# Mutations in a minibinder designed against a flavin reductase

The target was a flavin reductase from an unclassified Sulfurihydrogenibium.

Target sequence: MNFLEKIPKPVALITVMENIMPCYNFIVLEEDPLLIGISVNTERFTHYLLNRSFDFGINFVDISHAGAINYTGRTTGEHTNKFYGTKLTKKPAKHIRSYLIEESILSLECTKKDKISFSEYTLFIGQVVNVESKNGEFKIPLAYDFRKYTYQSNEVIEF

Starting binder sequence: DEEEDIEELKEFLEEENFEEGVEFIKEKYEEYLEDEDADDDSFERLFKFFLYELLKKFMKSKSKSKKKRLDKLLDKLEKLYDEFKEAAKKRAKR

Predicted starting complex, target first:
Amino acid sequence: MNFLEKIPKPVALITVMENIMPCYNFIVLEEDPLLIGISVNTERFTHYLLNRSFDFGINFVDISHAGAINYTGRTTGEHTNKFYGTKLTKKPAKHIRSYLIEESILSLECTKKDKISFSEYTLFIGQVVNVESKNGEFKIPLAYDFRKYTYQSNEVIEF
Amino acid sequence: DEEEDIEELKEFLEEENFEEGVEFIKEKYEEYLEDEDADDDSFERLFKFFLYELLKKFMKSKSKSKKKRLDKLLDKLEKLYDEFKEAAKKRAKR
Repeated sequence: MNFLEKIPKPVALITVMENIMPCYNFIVLEEDPLLIGISVNTERFTHYLLNRSFDFGINFVDISHAGAINYTGRTTGEHTNKFYGTKLTKKPAKHIRSYLIEESILSLECTKKDKISFSEYTLFIGQVVNVESKNGEFKIPLAYDFRKYTYQSNEVIEF
Repeated sequence: DEEEDIEELKEFLEEENFEEGVEFIKEKYEEYLEDEDADDDSFERLFKFFLYELLKKFMKSKSKSKKKRLDKLLDKLEKLYDEFKEAAKKRAKR
């Protein structure tokens, strides 16, 4: 069947202006300057906004917000205020125009640098210009599919 | 000057004269092209100001006809920005 569903993936919430989209298609492309790619389906409203804007936020929330993550994936920001629907709190960013999510444990402020278009996806490339994080332990959401979430174990295997 | 240009764009936005605002941006782009010493950043700031204000209007609008009107204008601005980036690259020294 779909072998990709056997691989749990970290889930971030992408913010563009006031829109929110869940994404587990992100990758560090360069460490200095810090460049991150996010792969976004061309049919998503976020894709429309990313083509017409110059920045985006990458937000990681605790697993306790998995319901909000699921909600943002099942709704479109074109007709729905995602912050209202999730009860997540808009937070003004320091270096970009897109909002961040107040409940985030880690937020990356990214300026858009380039994109690579494929048939059904576009890889948007951003440079991280600011990082905001909170101290403490948190459980990063890992998705198996659109409806199943877990988080990282505290068991660490060292070599 | 940039302050006067922004105030004129604000007036276009307030009056919902969006097409006139786009034409104003196009005129400023032509001025940028004619002046080989023009600052890339000055035009870009003016462009981004107007673009984000139109995007805000688009996202807040509940009218399908207004969204369609704004979408056409946003598409024109996207194409203009692509032209600007190419022009700015050509001005960079090698």

All structures and binding outcomes below were predicted by computation, and none was measured experimentally.

## L51F and L55F

The first mutant enlarged two leucines in binder helix 3: L51, which lay against target F54, and L55, which contacted target M17 and R52. Applied to the starting binder, the first reference, L51F and L55F were predicted to be detrimental to binding.

F51 additionally reached target R52 and F55 reached target L49, but binder F58 lost target F45 and binder M59 lost target M17. The larger rings may have displaced their neighbors. The reference was kept.

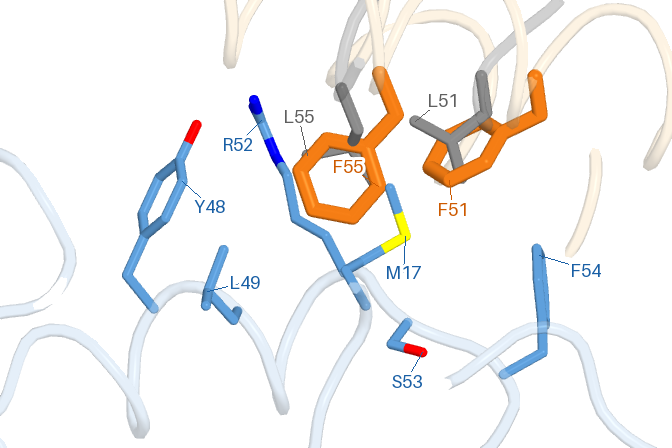
L51F and L55F near target M17, L49, R52 and F54, with old side chains in gray, new ones in orange and target residues in blue. The close-ups each come from a single predicted structure, whose polar contacts are dashed; a bond that most other predictions lack is treated as absent in the text.

## L74V and Y81F

In binder helix 4, L74 rested on target R52 and Y81 on target F54. The modeled complex suggested that L74V with Y81F loosened binding relative to the reference.

Both new residues kept the same partners, so the contacts did not explain the loss. Valine's shorter reach and weaker helix preference may have contributed, as may the missing tyrosine hydroxyl. Neither mutation was retained.

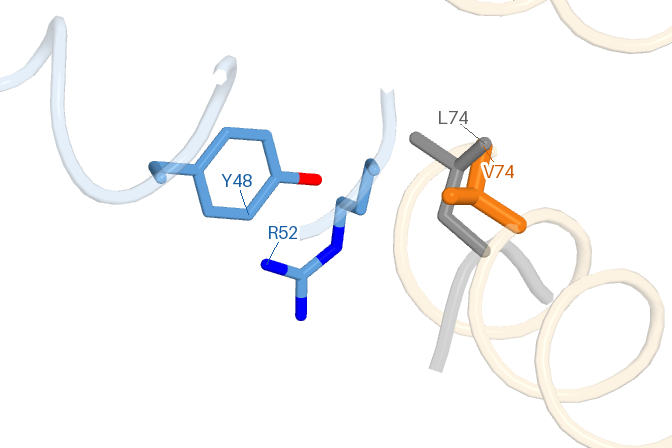
L74V beside target Y48 and R52.

## D71T

Binder D71, in helix 4, lay against target Y48 and formed a hydrogen bond with it. D71T was flagged for a large predicted loss of affinity.

T71 only grazed the tyrosine, and binder L55 lost target M17. The branched threonine probably could not reproduce the carboxylate's hydrogen bond. D71 was kept.

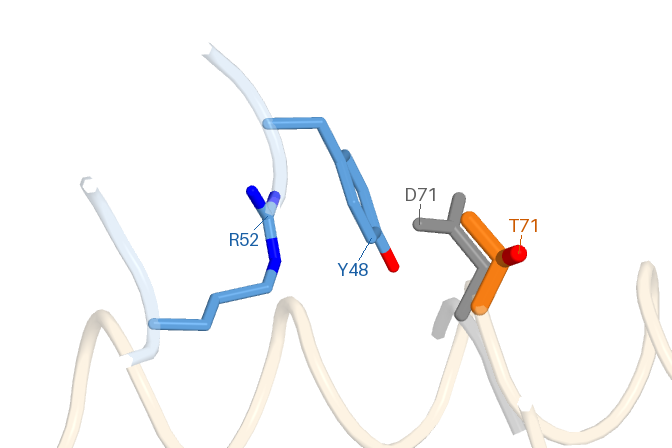
D71T beside target Y48 and R52.

## L51T and K56R

In helix 3, binder L51 contacted target F54, while K56 only brushed target M17. In the L51T/K56R mutant, predicted recognition of the target improved over the reference.

T51 still met target F54, and R56 settled against target M17. Binder F47 also reached target F54, and binder Y52 gained a hydrogen bond to target D55. A smaller residue at 51 may have let the helix sit closer, although neither mutation was tested alone. This mutant became the reference.

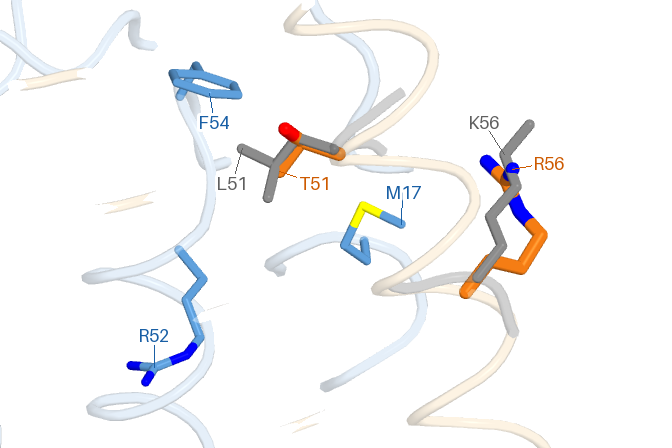
L51T and K56R with target M17, R52 and F54.

## F58S

Binder F58, in helix 3, lay against the helical target residues F45 and Y48. Applied to the reference, F58S was predicted to be strongly detrimental to binding.

Serine lost target F45 and made only marginal contact with target Y48. A small polar group evidently could not cover this aromatic surface, and F58 was kept.

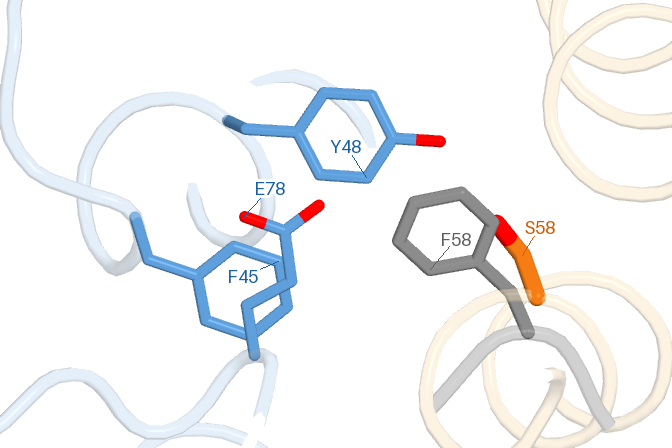
F58S near target F45, Y48 and E78.

## F49L and L74M

Binder F49, in helix 3, grazed target R97, and binder L74 rested on target R52. The modeled complex suggested that F49L with L74M left binding essentially unchanged.

L49 remained peripheral, and M74 kept the contact with target R52. Methionine probably covered the arginine's aliphatic stem much as leucine had. The mutations were not carried forward.

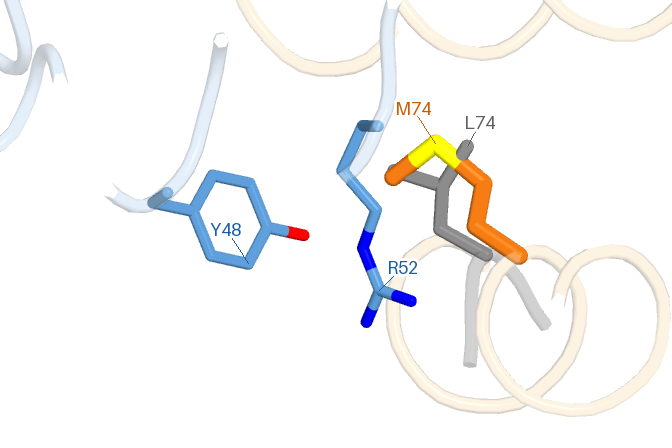
L74M beside target Y48 and R52.

## M59S and L74W

Binder M59, in helix 3, spanned target M17, E18, N19, F45 and L49, while binder L74 contacted target R52. M59S with L74W was flagged for a large predicted drop in affinity.

S59 retained only target F45, W74 extended to target F54, and the binder shifted. New salt bridges formed elsewhere, but binder T51 lost target F54 and binder Y52 lost its hydrogen bond to that residue's backbone. The space vacated by methionine, the bulk of tryptophan or both could have been responsible. The reference stood.

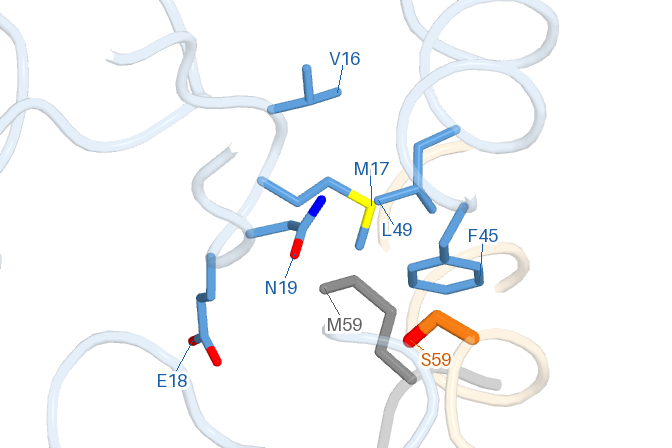
M59S among target M17, E18, N19, F45 and L49.

## F58L and M59F

Binder F58 covered target F45 and Y48, next to M59 and its patch around target M17 and L49. In the F58L/M59F mutant, predicted recognition was poorer than in the reference.

L58 lost target F45, and F59 lost target M17 and L49. Hydrophobicity alone seemed insufficient: the site apparently suited a ring at 58 and a flexible chain at 59. Both mutations were dropped.

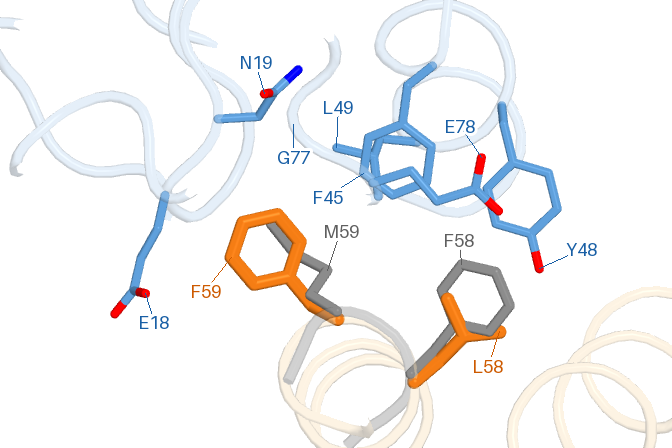
F58L and M59F near target E18, N19, F45, Y48 and L49.

## F12L

Binder F12, in helix 1, had no persistent contact with the target. Applied to the reference, F12L was predicted to be neutral for binding.

L12 also stayed outside the interface, which probably explained the tolerance, although binder R56 lost target M17. The mutation was not retained.

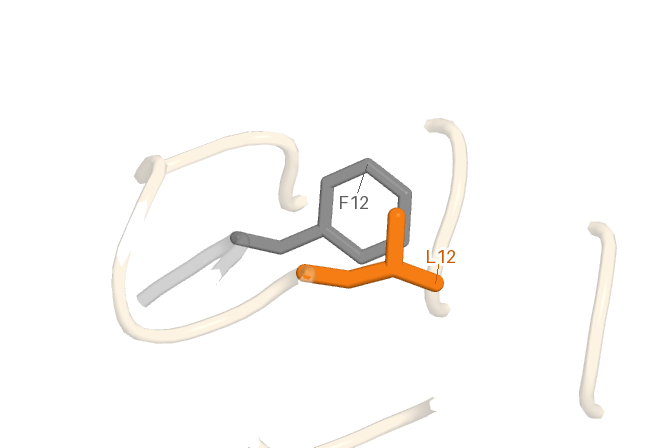
F12L, with no target residue close enough to be drawn.

## R56E and L73A

Binder R56 lay against target M17, whereas L73, in helix 4, had no lasting target contact. The modeled complex suggested that R56E with L73A tightened binding.

E56 formed a salt bridge with target R97, a loop residue, and A73 stayed off the interface. Binder L55 lost target M17, and binder D71 lost a salt bridge to target R52. Placing an acid near target R97 was the likelier source of the gain, but a contribution from L73A could not be excluded. This mutant became the reference.

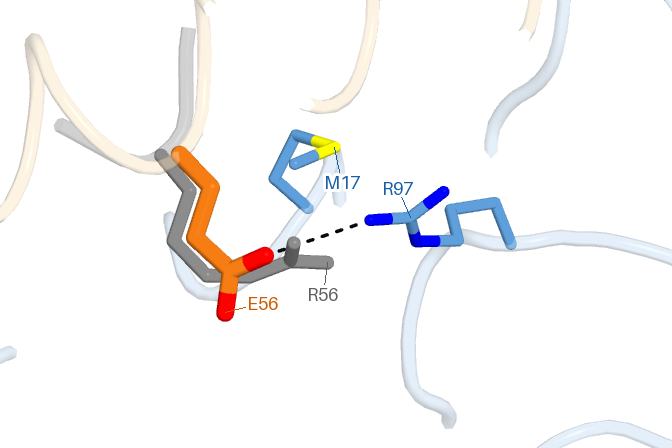
R56E near target M17 and R97.

## E78M

Binder E78, in helix 4, formed a salt bridge with target R52. E78M was flagged for a predicted gain in affinity.

M78 lay against both target R52 and F54. Binder L55 picked up target M17 and L49, and binder D71 regained its salt bridge to target R52. Nonpolar coverage probably served better here than a charge, since other binder acids could pair with the arginine. E78M was added to the reference.

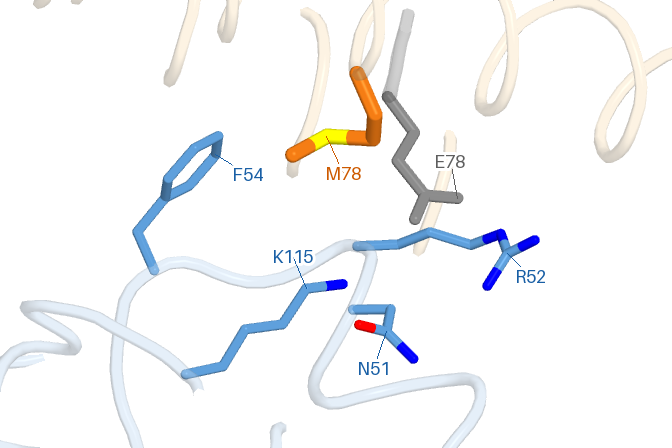
E78M near target N51, R52, F54 and K115.

## R91K

Binder R91, near the end of helix 4, did not consistently touch the target. In the R91K mutant, predicted recognition was about equal to that of the reference.

K91 kept the positive charge and likewise remained off the interface, so little effect was to be expected. R91 was kept.

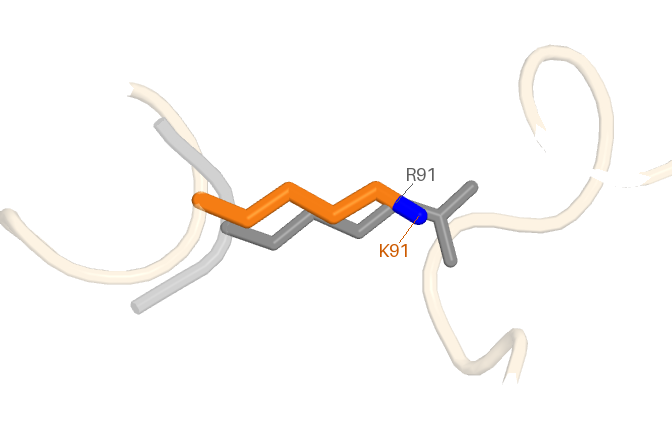
R91K, with no target residue near enough to be shown.

## Y52A

Binder Y52, in helix 3, contacted target M17, S53, F54 and R97, with hydrogen bonds to target D55 and the backbone of target F54. Applied to the reference, Y52A was predicted to be roughly neutral for binding.

A52 retained only target R97, and binder D71 lost its salt bridge to target R52. The contacts did not explain this tolerance, and showed that a well-connected residue need not be essential. Y52 was kept.

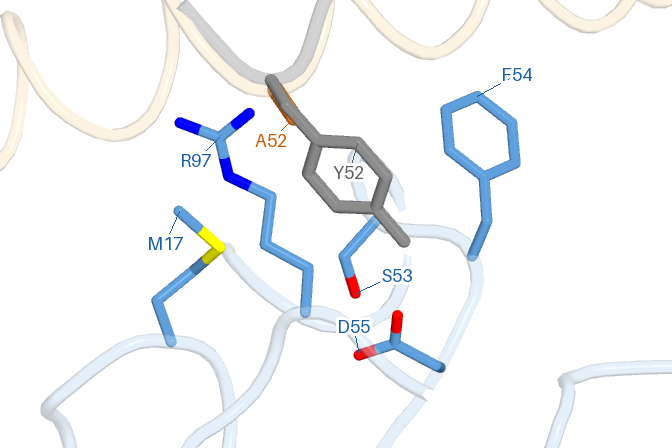
Y52A near target M17, S53, F54, D55 and R97.

## L55E and K60R

In helix 3, binder L55 sat among target M17, L49, R52 and S53, while K60 only brushed target E18. The modeled complex suggested that L55E with K60R greatly loosened binding.

R60 formed a salt bridge with target E18, but E55 lost target L49 and scarcely reached the other partners. Binder Y52 also lost contacts. A charge in this largely nonpolar site was the probable cause, though it was not tested alone. The reference stood.

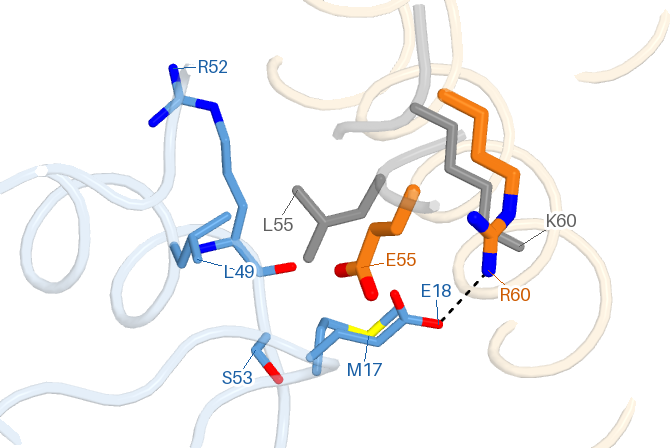
L55E and K60R with target M17, E18, L49, R52 and S53.

## D75N

Binder D75, in helix 4, formed a salt bridge with target R52. D75N was flagged as having little predicted effect on affinity.

N75 formed a hydrogen bond with the same arginine, while binder D71 lost its salt bridge to it. A neutral polar partner apparently sufficed. The mutation was not adopted.

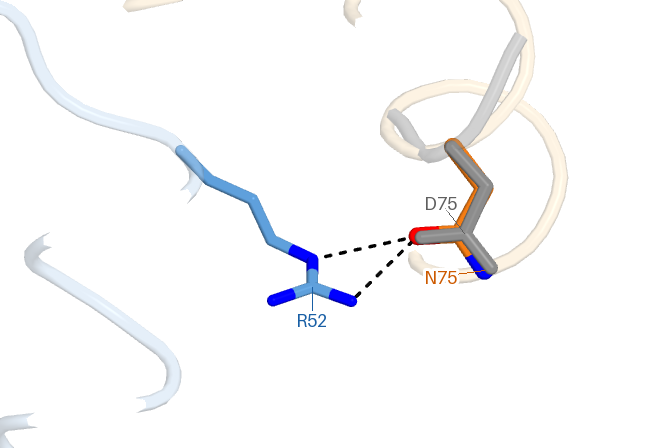
D75N beside target R52.

## Final design and interface preferences

The best design was the reference established by E78M. It differed from the start by L51T, K56E (by way of arginine), L73A and E78M. Its predicted binding was far better than that of the starting binder, and its interface was modeled with confidence.

Final binder sequence: DEEEDIEELKEFLEEENFEEGVEFIKEKYEEYLEDEDADDDSFERLFKFFTYELLEKFMKSKSKSKKKRLDKALDKLMKLYDEFKEAAKKRAKR

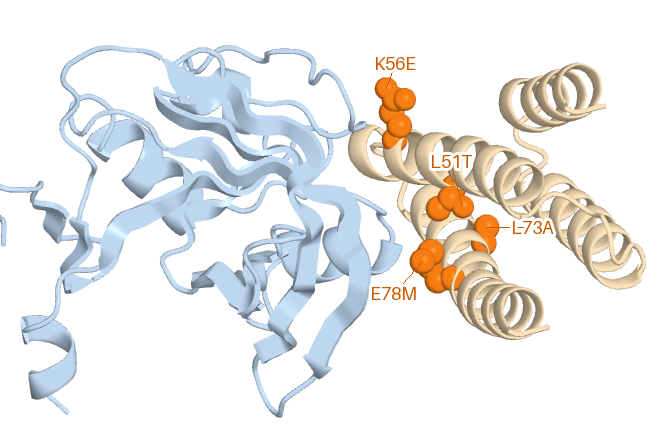
The final complex, with the target in pale blue, the binder in pale orange and side chains that differ from the start as orange spheres.

The predictions favored an interface carried by binder helices 3 and 4. Single mutations gave the clearest evidence, supporting aromatic F58 against target F45 and Y48, hydrogen-bonding D71 at target Y48, and nonpolar M78 across target R52 and F54. Paired mutations suggested leucine at binder 55 and methionine at 59 for target M17 and L49, a small residue at 51 beside target F54, an acid at 56 for target R97, and leucine or methionine at 74. Binder positions 12, 49, 52, 75 and 91 tolerated the substitutions tried.

The predictions disfavored serine at binder 58 and threonine at 71. With less certainty, they also argued against a charge at 55, serine or phenylalanine at 59, rings at 51 and 55, and valine or tryptophan at 74. New salt bridges did not rescue mutants that lost the central nonpolar contacts.